# Shaping a nanobody against a Bro-N domain protein

The target is a bacterial Bro-N domain-containing protein, or possibly one domain of it: MDTHLAVFEGKQIRKLMHHGEWWFSVTDICTVLTESPDGGAYWRKLKQRLLEEGSQVVTFCHGLKLEASDGKKYETDCANTEGVFRIIQSIP

The binder starts as this 117-residue nanobody: QVQLAESGGGLVQPGGSLRLSCSASGGFSGFKGVGWYRQAPGKQRELVASIILSRSGFTNYADSVKGRFTISRDNVEKRVYLEMNNLKPEDTAVYYCNALRGGSDYWGQGTQVTVSS

A model of the two together, with the target as the first chain:
Amino acid sequence: MDTHLAVFEGKQIRKLMHHGEWWFSVTDICTVLTESPDGGAYWRKLKQRLLEEGSQVVTFCHGLKLEASDGKKYETDCANTEGVFRIIQSIP
Amino acid sequence: QVQLAESGGGLVQPGGSLRLSCSASGGFSGFKGVGWYRQAPGKQRELVASIILSRSGFTNYADSVKGRFTISRDNVEKRVYLEMNNLKPEDTAVYYCNALRGGSDYWGQGTQVTVSS
Repeated sequence: MDTHLAVFEGKQIRKLMHHGEWWFSVTDICTVLTESPDGGAYWRKLKQRLLEEGSQVVTFCHGLKLEASDGKKYETDCANTEGVFRIIQSIP
Repeated sequence: QVQLAESGGGLVQPGGSLRLSCSASGGFSGFKGVGWYRQAPGKQRELVASIILSRSGFTNYADSVKGRFTISRDNVEKRVYLEMNNLKPEDTAVYYCNALRGGSDYWGQGTQVTVSS
């Protein structure tokens, strides 16, 4: 599975093809939308809040291996089209 | 309170086209995205197209409609459209507009699309 790039809000986010559809890095989306220097930390806090509230948004996320800047692959929360749509709508 | 309203549904022959329109009372200011969902009898509601209301206008589509459906927005008319081409009987469903603002989830009442010869 090769990591690819998509343009989101004028910045690059990681994606990969998985089971016939594109899946996008949730942490990259958070970085771009919140301008946070650490989109992973932002996502971890948002994910915890959503789980505590009983939101079903997290059910759209799956851990998939994506290439990081060091060239190694790490399990990263990813979402398909609907998951991205729902996660973006959950950001304050 | 924001109200979403869909229009443009109807009866059409296979291979035909329809354009659905979604409007929000007061426009889409403050919304982060708009999605079109559909629900056929006896099936779960599914997202068929979405657009992020940003400068880039990021769009996504379900595989079953790629190349046939186009979602777009018109800031002058304050509408989001779903242009549906080459319609098939399996596209028959009630189509719903969905959007989120300020943590609140908004749905329209739906518009029926029927594709039948």

The site combines a helical stretch of the target, including T81, E82, F85, R86, I88 and Q89, with the loop residues I91 and P92 and a strand and loop carrying F8 and E9. Numbering runs sequentially along each chain, without an antibody scheme. All structures and binding effects here are computed, not measured.

## The helix and its flanking loops

Does G35N+L100Y improve or worsen binding? In the starting binder, G35 of CDR1 grazes target F85, while L100 of CDR3 rests against target Q89 and hydrogen-bonds to it through the backbone.

It is predicted to worsen binding, and no reliable pose emerges. Either larger side chain might crowd the helix, but their effects cannot be separated. The starting design remains the current lead.

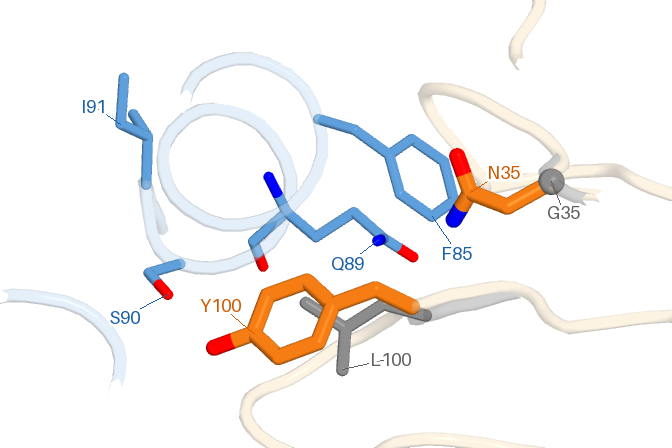
G35N+L100Y laid onto the earlier pose near target F85, Q89, S90 and I91, with old side chains gray, new ones orange and target residues blue. The close-ups each come from a single predicted structure, whose polar contacts are dashed; only those that persist from model to model count as bonds in the text.

Does K32R+S56T help, hurt or make no difference? Binder K32 in CDR1 only brushes target I88, I91 and P92, and S56 in CDR2 hardly reaches target E9.

It helps in the prediction and becomes the current lead. R32 lies against I88 and I91 and hydrogen-bonds to the backbone of I91 and P92, while T56 touches and hydrogen-bonds to E9. Binder Y37 loses its bond to target R86, and binder L47 leaves target T81. Both changes firm up loose contacts, so either could be responsible.

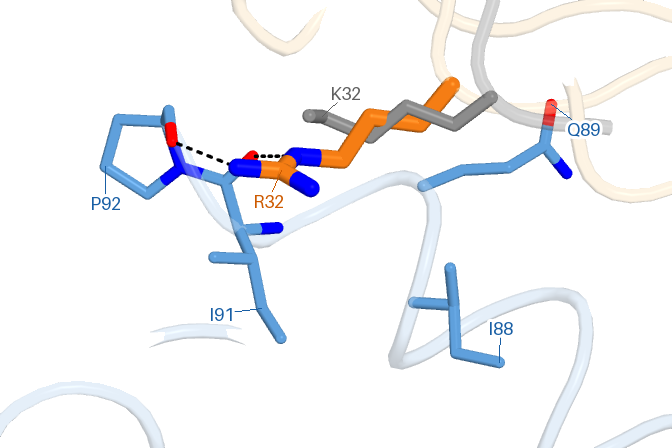
K32R beside target I88, Q89, I91 and P92.

Would R32I+S54T be a gain or a loss? Binder R32 holds target I88, I91 and the loop backbone, and binder S54 hydrogen-bonds to target E9.

A predicted loss, with no dependable pose. Isoleucine's side chain cannot donate arginine's hydrogen bonds, which is a plausible cause, though S54T may contribute.

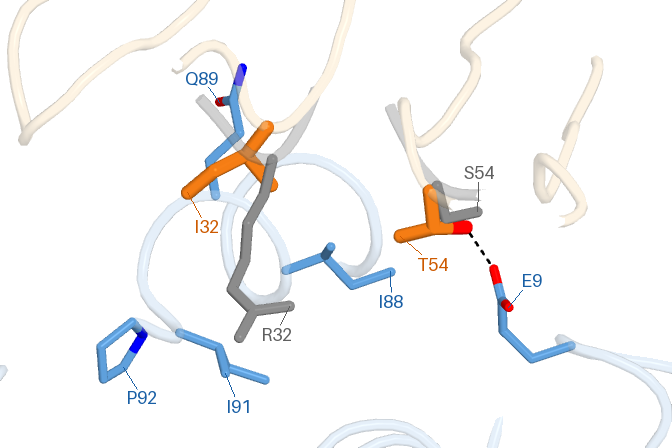
R32I+S54T with target E9, I88, Q89, I91 and P92.

Will G33A improve or worsen binding? This glycine in the binder's CDR1 makes only glancing contact with target F85 and Q89.

It improves modelled binding, and A33 joins the current lead. Its methyl group sits against F85, probably filling a small hydrophobic gap. Binder I52 also gains contact with target F8, and a hydrogen bond to target Q89 now comes from binder N98 instead of the L100 backbone.

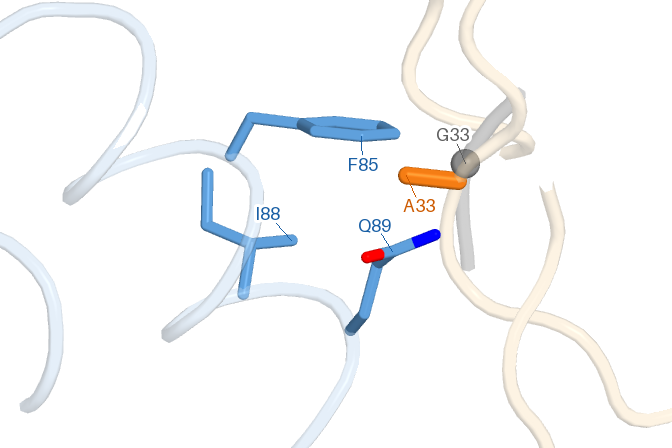
G33A next to target F85, I88 and Q89.

## CDR2 beside target F8 and E9

How does F31I+T56K rate: helpful, harmful or neutral? Binder F31 has no lasting target contact, while T56 touches and hydrogen-bonds to target E9.

Neutral in the prediction, so neither change is kept. I31 stays out of contact, and K56 touches E9 without a hydrogen bond or salt bridge. Binder I52 and F58 gain contact with E9, including a bond from the F58 backbone, which may offset the lost one.

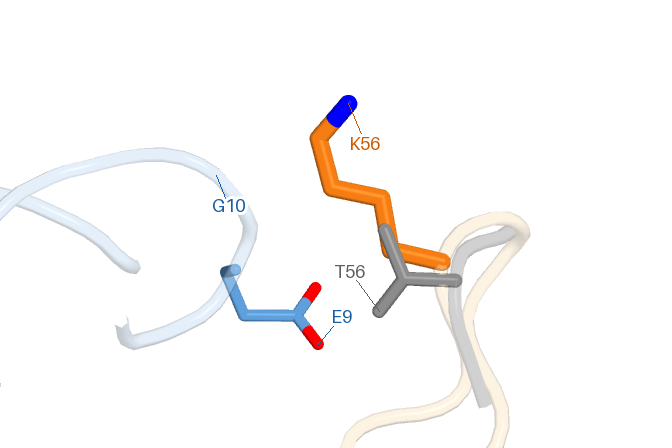
T56K near target E9 and G10.

Is anything gained or lost with F58L? The binder's F58 ring leans on target F8.

Predicted binding stays about the same, and the current lead keeps F58. Leucine still meets F8, and binder I52 picks up contact with target E9. An aromatic ring therefore seems unnecessary at position 58.

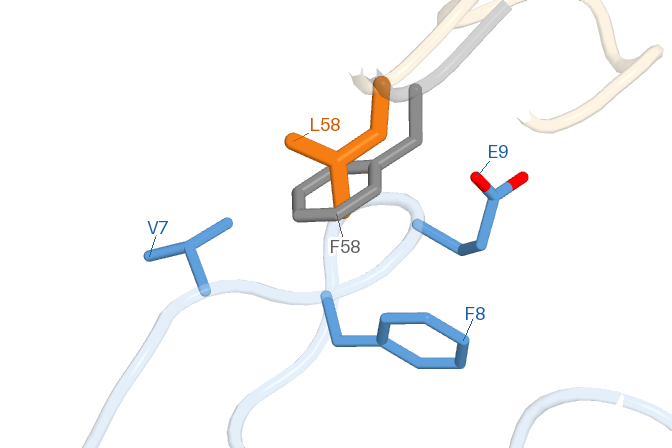
F58L alongside target V7, F8 and E9.

Can you tell whether I52D improves or worsens binding? Binder I52 nestles against target F8 and I88, bridging strand and helix.

It worsens predicted binding greatly, leaving no credible pose. Aspartate probably removes a nonpolar bridge and puts a charge where the hydrophobic neighbors cannot make up for the water it sheds.

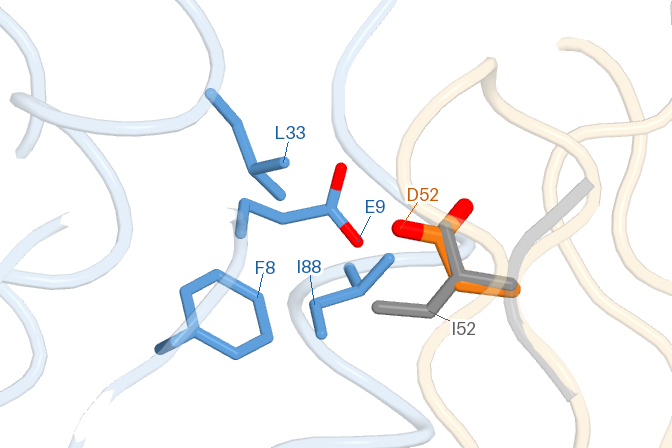
I52D laid onto the earlier pose among target F8, E9, L33 and I88.

## Around the helical face

Would G35P help, hurt or be neutral? Binder G35 has no side chain and only skims target F85.

It hurts in the model. P35 reaches target Q89, while F85 loses the binder's framework residues Y37 and L47 and meets I52, F58 and N60 instead. The rigid proline ring appears to shift how the binder sits on the helix, and the new contacts seem a poor trade.

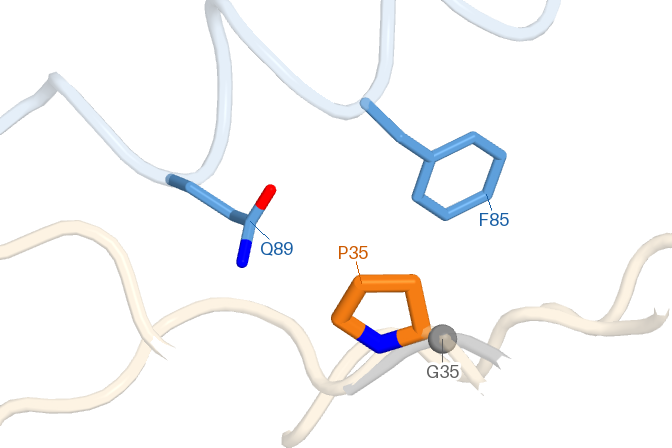
G35P with target F85 and Q89.

Would R32Q bring a gain or a loss? The binder's arginine lies along target I88 and I91 and bonds to the backbone of I91 and P92.

A large computed loss, and the pose becomes uncertain. Glutamine can donate hydrogen bonds, but it is shorter and uncharged, so polarity alone is apparently insufficient here.

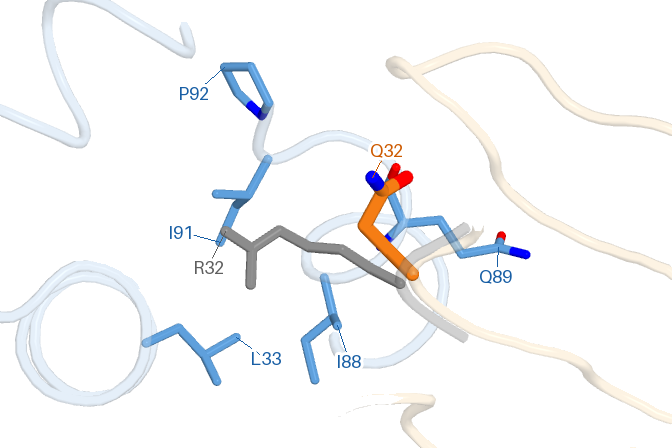
R32Q laid onto the earlier pose near target I88, Q89, I91 and P92.

Does F58I+D105K improve or worsen binding to the target? Binder F58 contacts target F8, and D105 in CDR3 forms a salt bridge with target R86.

It is predicted to worsen binding severely, with no trustworthy pose. Lysine would face R86 with a like charge, making D105K the likelier culprit, especially as leucine is tolerated at 58. Isoleucine branches differently, however, and neither change is tested alone.

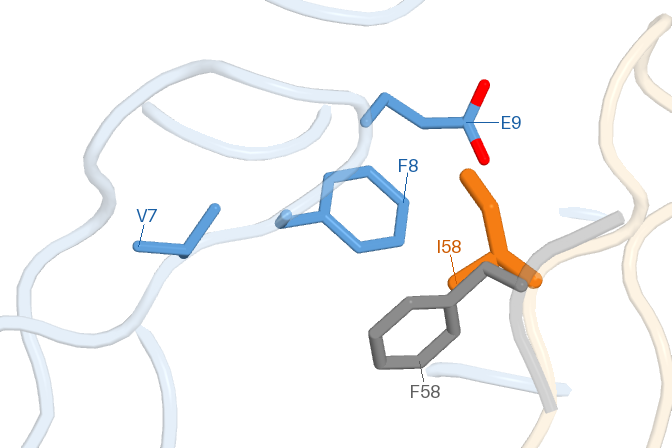
F58I laid onto the earlier pose beside target V7, F8 and E9.

Is R32Y helpful, harmful or neutral? Binder R32 supplies both contact with target I88 and I91 and hydrogen bonds to the loop backbone.

It is predicted to be very harmful, and no convincing pose is found. Tyrosine offers bulk and a hydroxyl but little flexibility. Together with the other replacements, this suggests that the site suits arginine's long reach and its broad, charged, hydrogen-donating tip.

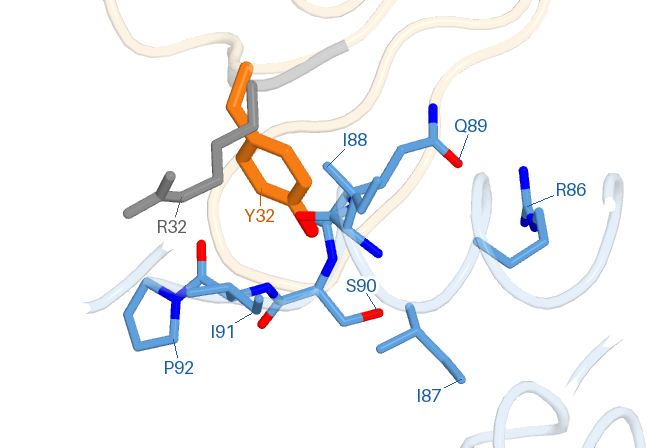
R32Y laid onto the earlier pose along target R86 through P92.

## The E9 loop and the interface rim

Would F58D be a gain or a loss? Binder F58 rests on target F8, next to the acidic E9.

A predicted gain, and D58 enters the current lead. It trades F8 for contact with E9: its side chain hydrogen-bonds to the E9 backbone, and its own backbone bonds to E9. Binder I52 also meets E9, while T56 loses its hydrogen bond there. The new bonds seem to outweigh the cost of bringing negative charges close together.

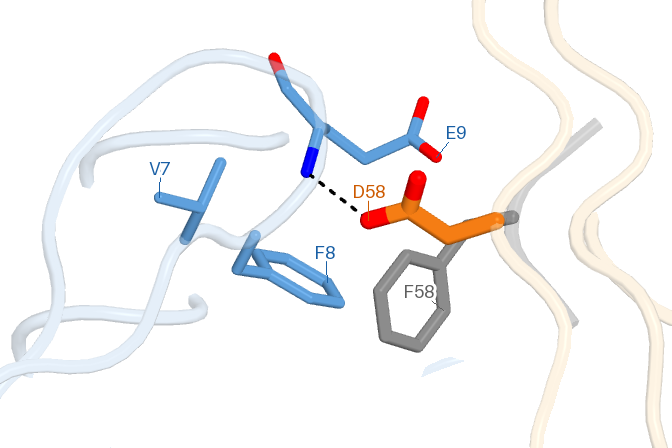
F58D with target V7, F8 and E9.

With D58 in place, does T56K improve or worsen binding? Binder T56 now touches target E9 without bonding to it.

Neither; it looks neutral in the model, so T56 stays. K56 touches E9 as well but again forms no salt bridge, which may be why the opposite charge brings no benefit.

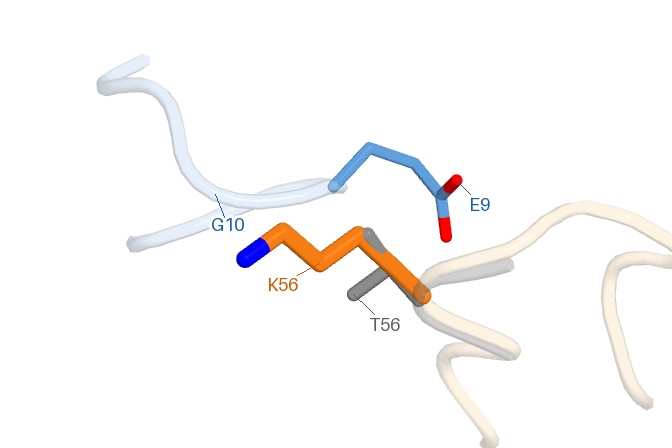
T56K beside target E9 and G10.

How would you rate T56N+L100Y: help, harm or neither? Binder T56 lies against target E9, and binder L100 against target Q89.

Neither, as computed, and the current lead stands. N56 keeps the E9 contact, and Y100 covers Q89 and also target S90. Tyrosine's acceptance here hints that G35N was the trouble in the earlier pair, although the surrounding design has since changed.

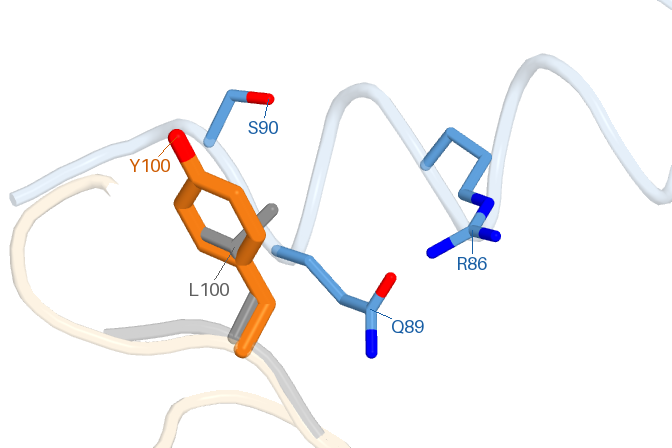
L100Y near target R86, Q89 and S90.

Is S29G+S104K a gain or a loss? Neither binder serine, in CDR1 or CDR3, has a consistent contact with the target.

The prediction shows neither a gain nor a loss, and the mutant is set aside. G29 and K104 also make no lasting contact, which probably explains the lack of effect.

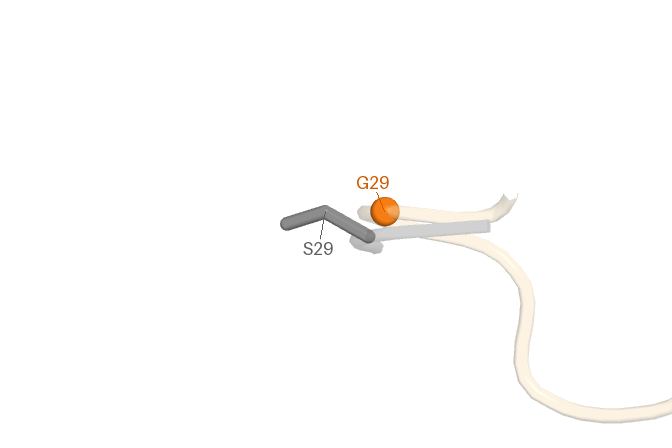
S29G, with no target residue close enough to be drawn.

Will D58W improve or worsen binding? Binder D58 sits against target E9, held by hydrogen bonds involving each residue's backbone.

It worsens modelled binding. W58 spreads over target F8, F24 and V84, and binder T56 regains its bond to E9, but the D58 bonds and the I52 contact with E9 disappear. The added hydrophobic surface apparently cannot replace that polar fit.

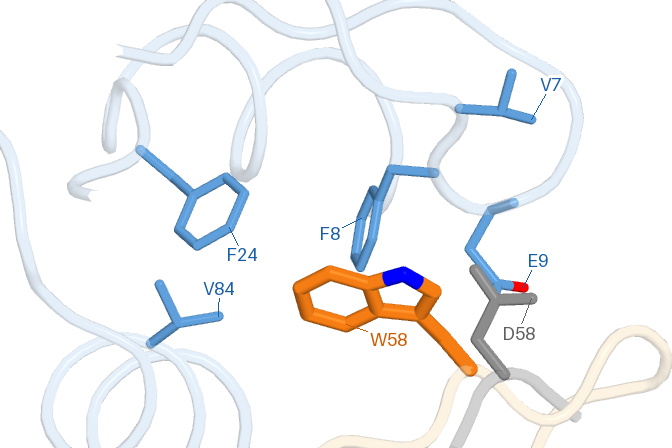
D58W among target V7, F8, E9, F24 and V84.

## The interface as a whole

The best design carries K32R+G33A+S56T+F58D, has a confidently modelled interface and is predicted to bind far better than the start: QVQLAESGGGLVQPGGSLRLSCSASGGFSGFRAVGWYRQAPGKQRELVASIILSRTGDTNYADSVKGRFTISRDNVEKRVYLEMNNLKPEDTAVYYCNALRGGSDYWGQGTQVTVSS

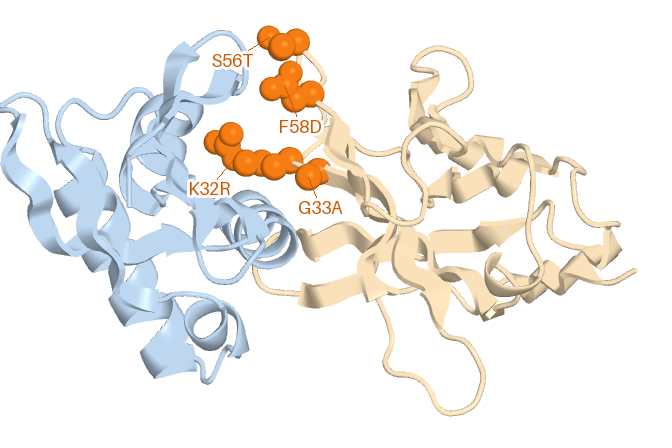
The final complex, with the target pale blue, the binder pale orange and side chains that differ from the start as orange spheres.

What does this target want from a binder? The predictions favor arginine at binder position 32 to reach the backbone of target I91 and P92, alanine at 33 against target F85, and a hydrophobic residue such as isoleucine at 52 between target F8 and I88. At 58 they prefer aspartate, bonded to the target's E9 backbone, over a large aromatic ring. Binder S54 and T56 complete the contacts around E9.

Along the helix, the favored design keeps binder Y37 and L47 on target E82 and F85, N98 bonded to target R86 and Q89, and an acidic D105 paired with R86, though none of these is tested alone. Binder positions 56 and 100 accept some variety, and the changes tried at 29, 31 and 104 seem to matter little.

The predictions argue against replacing R32, putting an acid at 52 or placing proline at 35. With less certainty, because the changes come in pairs, they also discourage asparagine at 35 and a positive charge at 105.